Fitting a nanobody to an Mss4-like protein

How do you cover a surface where oily side chains sit among polar and charged ones? Burying the oily groups is usually favorable, but each polar group pulled away from water needs a new partner. That is the problem facing a 113-residue nanobody on the strands and loops of an Mss4-like protein from Sordariales. All structures and binding effects described here are computed predictions, and none has been measured.

Target sequence: MSAPYHGSCLCDGVRFTVSSGPMGITECYCGHCRKGSGGNSQIMAVFAGKDVTFESGQDRVATYTFTNTTSGKGKDKTFCKTCGAQLWTVPDAAKSSNLLLIRTSLLDEGLEMKPDNAIFTRTRPAWVPAIEGVENHEAAP

Starting nanobody: DVQLQASGGGSVQAGGSLRLSCVASQNIDAFYQIGWYRQVPGSQRERVALIIFGDIFTAGSVEGRFTISRDNAKNSIYLQMNNLKPEDSAVYYCRAVSRTEYWGQGTQVTVSS

This is the structural model for those sequences.
């Protein structure tokens, strides 16, 4: 699968493209990701922020900063103000790197984006099987 | 491409300490995962401690004894190993991940009882 990648929110009011491939694809089971996605986990493709271009709707995005994290650092969740769809996350620890953790569900190409790793797997529901071939990282006991 | 240079291994008696270092040839801010694995001959490499998106993930067997840190100005990743045990003896490898993974050459840690 090759660039460019195409993303949009639920209402199509926000559209963006990504000019390079993802650095990795991470599935996160932490409480923030479960609540944020409304599912068991959140699957995020890691992109360089410099490669993301708004095609439309940049003025329709807003940011929610979440500070109750294991590291004590905040996380910025960017979403569409009209439909509520979460676009990406920027953890404070990664702001200097200009990384965007884009939800694969918003990418047209996202159906082919299998995670290569999973984090916070201690809070994976017991009835949810691990994805084969994925490196799992539990939180420390 | 990216080069990772691991150092700081050696021989130490049980209860002792070592500090491992890994220097990258480019800015470590470019990696979304960085950290340390270890391998005993005949076994698969196992996770020791990682930083992923700024969150730390430490193996239970070393929790409270090993601390991972980073110094972006020096392009370096560290592993402070305290209260070492014979079962900690292994080759320790640093790892950095962006679009692909990069491994250091390894540094041997030997803990005698």
């Amino acid at each position: 699968m090759s660039a460019p990648y195409h993303g949009s929110c639920l209402c199509d009011g926000v559209r963006f493209t990504v000019s390079s491939g993802p650095m990795g694809i991470t599935e996160c089971y932490c409480g923030h990701c479960r609540k944020g996605s409304g599912g068991n986990s959140q699957i995020m493709a890691v992109f360089a922020g410099k490669d993301v271009t708004f095609e439309s709707g940049q003025d329709r995005v807003a940011t929610y900063t979440f500070t109750n994290t294991t590291s004590g650092k905040g996380k910025d969740k960017t979403f569409c103000k009209t439909c509520g769809a979460q676009l990406w996350t920027v953890p404070d620890a990664a702001k200097s790197s200009n990384l965007l953790l884009i939800r694969t569900s918003l990418l047209d190409e996202g159906l082919e984006m299998k995670p290569d790793n999973a984090i916070f797997t201690r809070t994976r529901p017991a009835w949810v099987p691990a994805i084969e071939g994925v490196e799992n990282h539990e939180a420390a006991p | 491409d990216v080069q990772l240079q691991a150092s700081g291994g050696g021989s130490v008696q049980a209860g002792g300490s070592l500090r491992l270092s890994c220097v990258a040839s480019q800015n470590i801010d470019a990696f979304y995962q960085i950290g340390w694995y270890r391998q005993v001959p005949g076994s698969q490499r196992e996770r020791v401690a990682l930083i992923i998106f700024g969150d730390i993930f430490t193996a239970g067997s070393v929790e409270g004894r090993f601390t991972i840190s980073r110094d972006n100005a020096k392009n370096s990743i560290y592993l402070q190993m305290n209260n070492l045990k014979p079962e900690d003896s292994a080759v320790y490898y640093c790892r950095a991940v962006s679009r692909t993974e990069y491994w250091g050459q390894g540094t041997q840690v030997t803990v005698s009882s």

Numbering runs sequentially along each chain and follows no antibody convention. The nanobody meets the target through its binding loops, CDR1, CDR2 and CDR3, and some framework. A script chooses the mutations, all in the binder. Each variant is built on and compared with the reference, the best design so far, and its mutations are kept only if it does better.

What happens with D29Y and Y32W in CDR1? Binder D29 has a backbone hydrogen bond with target S97, and binder Y32 lies against target M23, G24 and V46.

Result: The variant is far less likely to bind, by the model. It finds no reliable placement, so contacts cannot explain the loss, though either larger side chain might crowd the site.

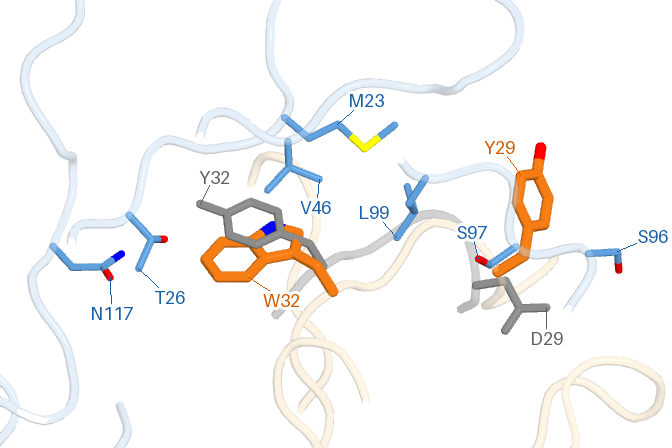
Y32W and D29Y, with old side chains in gray, new ones in orange and target residues, including M23, V46 and S97, in blue. Only one of the repeated predictions is pictured each time, with dashes for its possible hydrogen bonds; some don't hold up in repeat predictions, and the text doesn't count them.

How about F53W, F57R and R99T? In CDR2, F53 rests on target T26, V46, L101 and I119, while F57 covers target I119, F120 and H137 through A139. In CDR3, R99 hydrogen-bonds to target S20 and the G21 backbone and touches M23.

Result: These mutations are predicted to destabilize the complex severely, leaving its geometry uncertain. Putting a charge on a largely nonpolar patch is one possible cause.

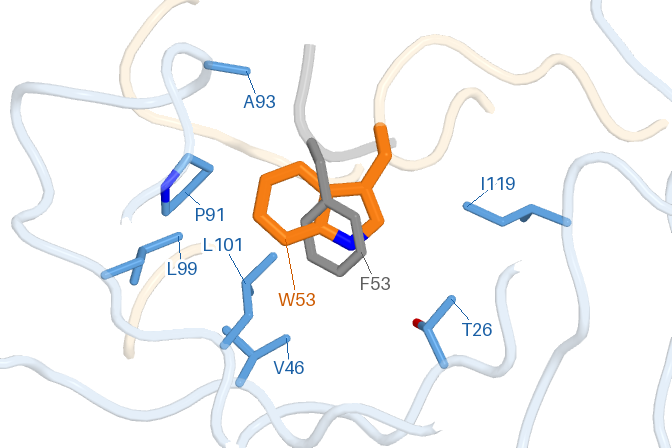
F53W beside target T26, V46, L101 and I119.

What if D29Y comes with Q33N and F53G? Binder D29 and F53 have the contacts just described, and Q33 in CDR1 only grazes target N117.

Result: By the model, binding is much less likely, and no dependable arrangement emerges. Glycine may leave a hole where the ring sat, but its effect is not isolated.

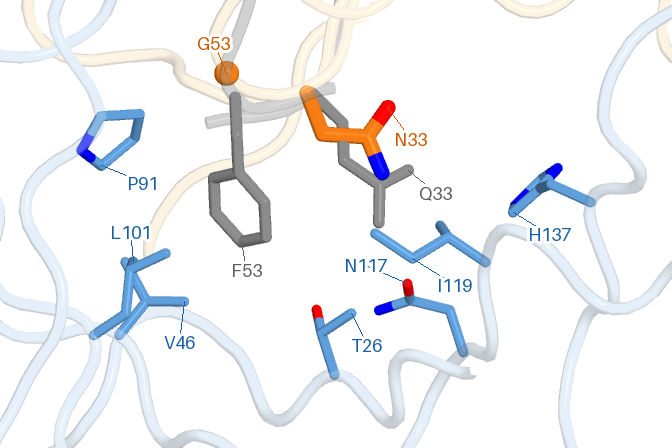
F53G and Q33N laid onto the earlier design's pose, near target V46, L101 and N117.

What do A30N and D55Y do? A30 in CDR1 has no lasting contact, while D55 in CDR2 sits against target F120.

Result: The pair is predicted to stabilize the complex, and this variant becomes the reference. Binder N30 brushes target M23 and S97, and binder Y55 rests on target F120. Elsewhere, binder Y32 gains a hydrogen bond to target T26, while binder R99 leaves target M23. A ring plausibly suits a phenylalanine neighbor better than a carboxylate does, though either mutation could be responsible.

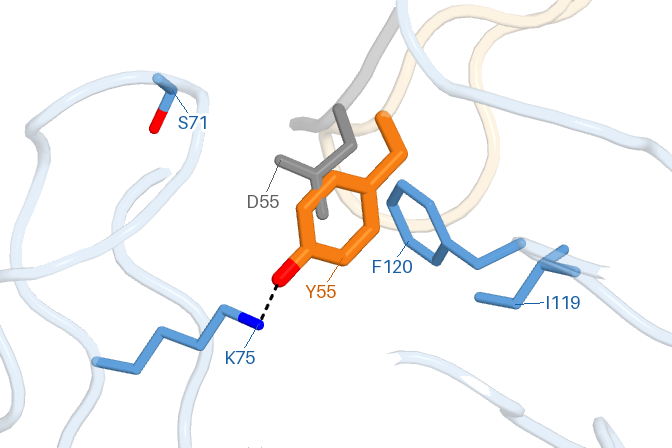
D55Y with target K75, I119 and F120.

Where do F31Y, L50Y and I56V lead? F31 in CDR1 skims target L99. In CDR2, L50 lightly touches target H137, and I56 leans on target P141.

Result: This variant is less likely to bind, by the model. Binder Y50 presses against target H137 and hydrogen-bonds to it, but binder Y31 and V56 make no consistent contact. The new bond may not repay the lost packing.

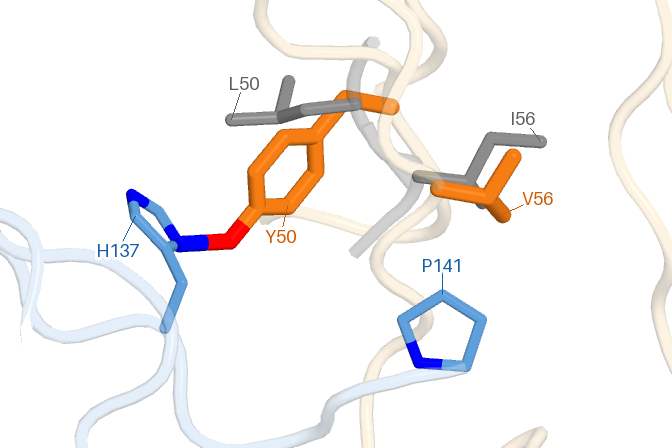
I56V and L50Y with target H137 and P141.

What comes of D29L, F53L and V97R? Binder D29 now hydrogen-bonds with target S96 and S97, and binder F53 contacts target T26, V46, P91, L101 and I119. V97 in CDR3 just reaches target M23.

Result: Binding becomes more likely, by the model, and all three mutations enter the reference. Binder L29 meets target A94, and binder L53 keeps target T26, V46 and L101. Binder R97 hydrogen-bonds to the target's M23 backbone and forms a salt bridge with its D116. Binder I52, S98 and R99 gain packing, though R99 loses its bond to target S20. Arginine's reach may help while leucine preserves the hydrophobic fit, but the credit cannot be divided.

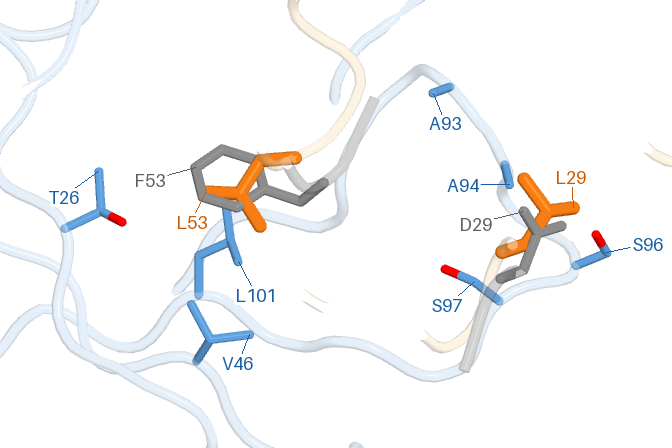
F53L and D29L among target T26, V46, A94, S97 and L101.

How do Y32L and G54S fare? Binder Y32 covers target M23, G24 and V46 and hydrogen-bonds to T26, D116 and N117. G54 in CDR2 has no regular partner.

Result: They are predicted to destabilize the complex. Binder L32 holds only target G24, binder S54 meets target A93, and the nanobody shifts, rearranging its salt bridges. A likely cost is that leucine's side chain cannot make tyrosine's hydrogen bonds.

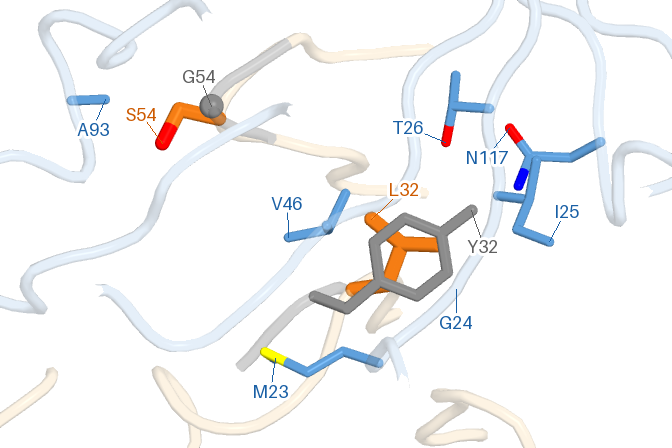
Y32L and G54S with target G24, T26, A93 and N117.

What about L29F with R97S? Binder L29 touches target A94, while binder R97 links the target's M23 backbone and D116.

Result: The model makes this variant less likely to bind. Binder F29 settles against target S97, and the new serine has no stable contact. It is probably too short to reach arginine's partners.

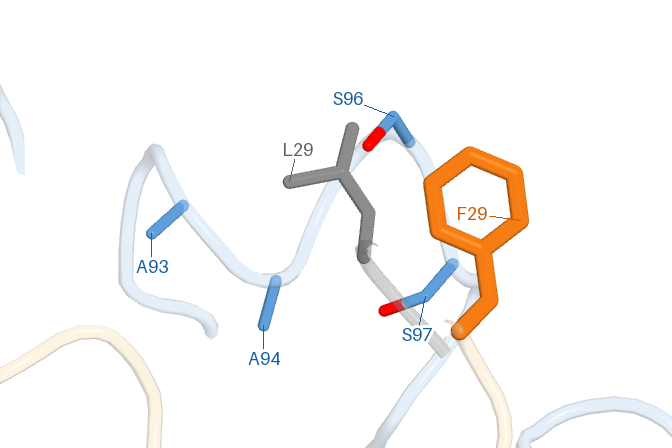
L29F near target A93, A94, S96 and S97.

What follows from N30V, R97G and R99Y? Binder N30 brushes target M23 and S97 through L99. Binder R97 bonds to target M23 and D116, and binder R99 lies on target G21 and M23.

Result: A large destabilization of the complex is predicted. Binder V30 stays marginal, G97 is out of contact, and Y99 lies on target P22, G24 and I25. Binder S98 trades packing on target M23 for a hydrogen bond to D116, and framework R47 loses a salt bridge to target E135. Glycine may both remove an anchor and loosen CDR3.

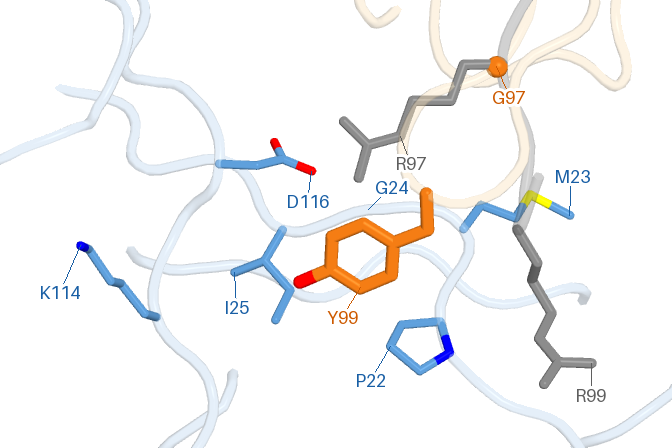
R99Y and R97G, with the old binder laid onto the new pose, near target P22, M23, I25 and D116.

How does CDR3 respond to R97A, S98G and T100G? Binder R97 holds target M23 and D116, binder S98 also rests on that methionine, and binder T100 has no persistent contact.

Result: Binding is less likely, by the model. Of the new residues, only G98 even grazes the target, at M23. Binder R99 gains bonds to target S20 and D51, but binder Y32 loses those to target T26 and N117. Trimming CDR3 may therefore unsettle CDR1 too.

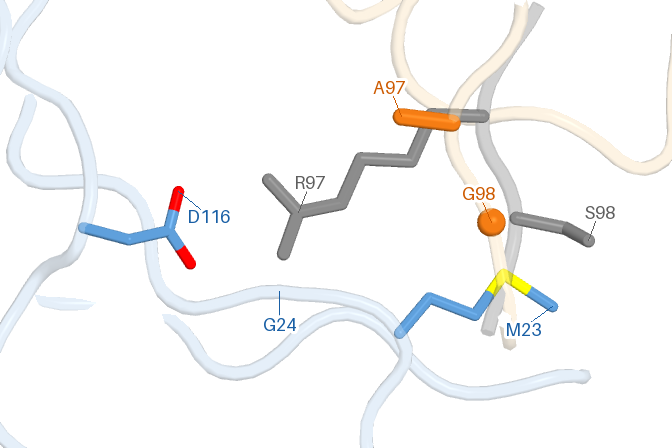
R97A and S98G with target M23, G24 and D116.

What is the effect of Y32R, I52L and R99I? Binder Y32 combines packing with hydrogen bonds to target T26, D116 and N117. I52 in CDR2 contacts target I119 and H137, and binder R99 contacts target G21 and M23.

Result: The set is predicted to destabilize the complex greatly. Binder R32 keeps target G24 and V46 and forms a salt bridge with D116. Binder L52 retains isoleucine's partners, and I99 makes a backbone hydrogen bond with target M23. Perhaps a charge pair cannot replace tyrosine's network, but the contacts do not fully explain so large a drop.

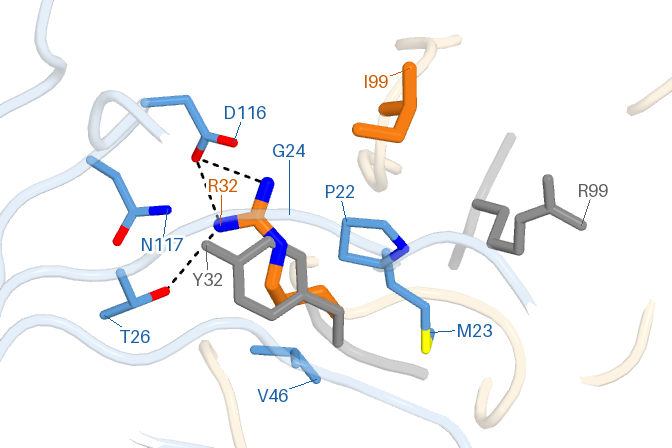
Y32R and R99I with target M23, G24, V46 and D116.

What if CDR2 takes L53A, Y55W and F57W? Binder L53 sits on target T26, V46 and L101. Binder Y55 touches target F120 and hydrogen-bonds to K75, while binder F57 spans target I119, F120, H137 and A139.

Result: By the model, this variant is far less likely to bind, and it cannot be placed with confidence. Alanine may underfill its space, or the tryptophans may overfill theirs.

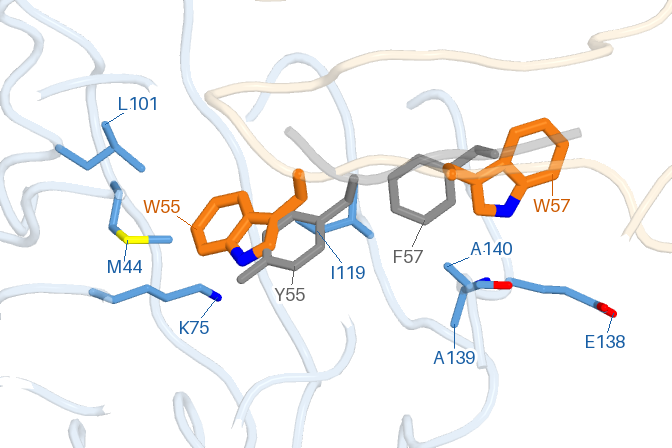
F57W and Y55W near target K75, I119 and A139.

How do Y32N, G54R and Y55W play out? Binder Y32 has its network around target T26, binder G54 is unengaged, and binder Y55 meets target K75 and F120.

Result: Together they are predicted to destabilize the complex sharply. The nanobody shifts, and its N32 makes only glancing contacts. Binder W55 lies on target I119 and F120, while binder R54 pairs with target D92 but approaches the positive K75. Lost tyrosine contacts and charge repulsion could both contribute.

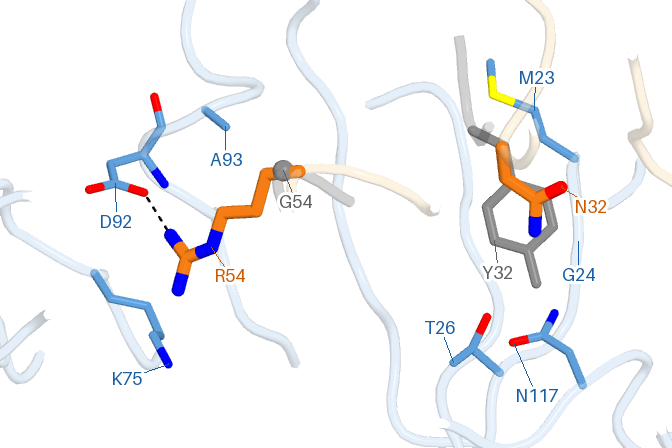
Y32N and G54R with target T26, K75, D92 and N117.

What do F31Y, I52L and R99N bring? Binder F31 skims target L99, binder I52 contacts target I119 and H137, and binder R99 rests on target G21 and M23.

Result: The variant is less likely to bind, by the model. Binder Y31 is disengaged, L52 keeps only target I119, and binder N99 hydrogen-bonds to the target's G21 backbone. Binder Y55 gains target P91 but loses K75, and binder F57 loses target A139, which suggests a poorer fit along CDR2.

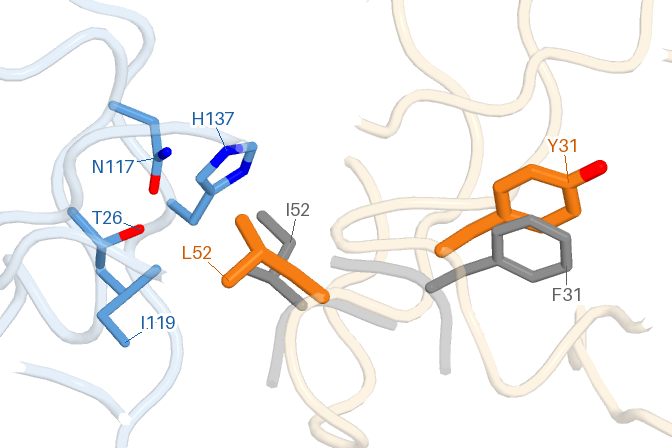
I52L and F31Y with target T26, N117, I119 and H137.

What about L50K, S98Q and R99Y? Binder L50 hardly reaches target H137. Binder S98 and R99 both lie on target M23, with the arginine also on target G21.

Result: The combination is predicted to stabilize the complex and becomes the reference. Binder K50 forms a salt bridge with target E135, binder Q98 rests on target M23, and binder Y99 covers target P22 and M23. These contacts may outweigh the bonds lost from binder R47 to target H137 and from binder R97 to target D116. R99Y also appears in an earlier, much poorer variant, so its company seems to matter.

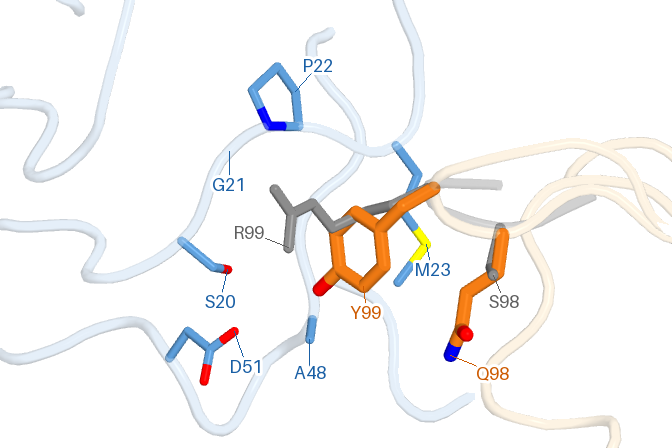
R99Y and S98Q with target G21, P22 and M23.

What happens with K50L and Q98G? Binder K50 pairs with target E135, and binder Q98 lies against target M23.

Result: These mutations are predicted to destabilize the complex. Binder L50 and G98 only brush target H137 and M23, respectively. Binder R47 and R97 recover their bonds to target H137 and D116, apparently without making up the difference. This suggests that the lysine, the glutamine or both contribute.

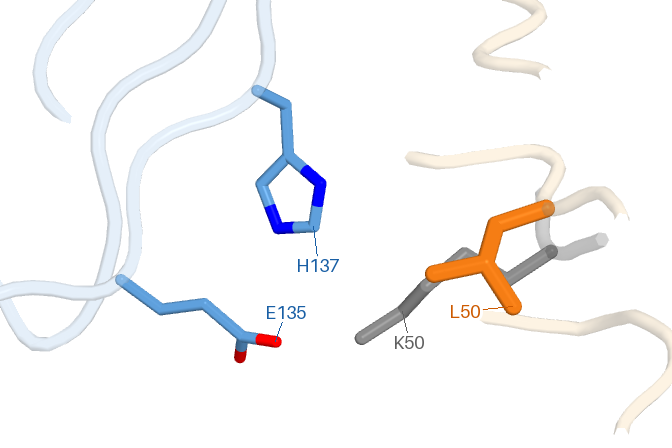
K50L with target E135 and H137.

The best design overall carries D29L, A30N, L50K, F53L, D55Y, V97R, S98Q and R99Y. By the model, it is far more likely to bind than the starting nanobody, and its interface is predicted with confidence.

Final nanobody: DVQLQASGGGSVQAGGSLRLSCVASQNILNFYQIGWYRQVPGSQRERVAKIILGYIFTAGSVEGRFTISRDNAKNSIYLQMNNLKPEDSAVYYCRARQYTEYWGQGTQVTVSS

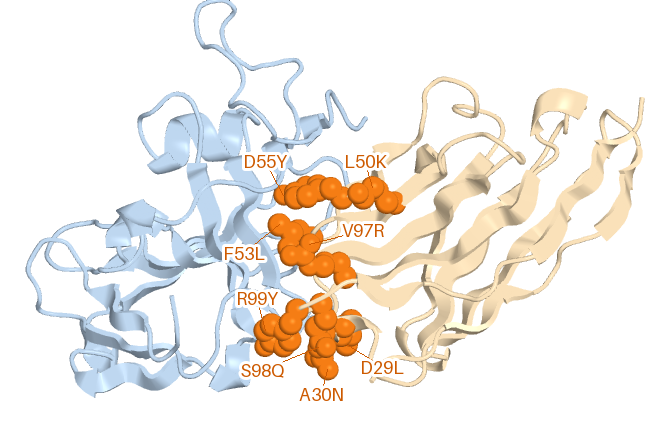
The final complex, with the target in pale blue, the binder in pale orange and side chains that differ from the start as orange spheres.

What does this target want from a binder? Since mutations always come in groups, each preference is an inference. In CDR1, the predictions favor tyrosine at 32, which lies across target M23, G24 and V46 while hydrogen-bonding to T26, D116 and N117. Every variant that replaces it does worse. Nearby, binder L29 ends up against target S96, and binder N30 hydrogen-bonds to target N98.

In CDR2, the predictions favor medium-sized hydrophobic side chains at 52 and 53, facing target V46, L101, I119 and H137. They also favor single aromatic rings at binder 55 and 57 around target F120, and a lysine at binder 50 opposite target E135. CDR3 does best gathered around target M23, with binder R97 bonding to its backbone and binder Q98 and Y99 packed against it. The arginine's salt bridge to target D116 appears dispensable.

The predictions disfavor variants with tryptophan at binder 32, 53, 55 or 57, glycine or alanine at 53, a short side chain at 97, or glycine at 98. Several poorer variants gain hydrogen bonds or salt bridges, so new polar contacts seem worth having only when the existing packing and the network around binder Y32 survive.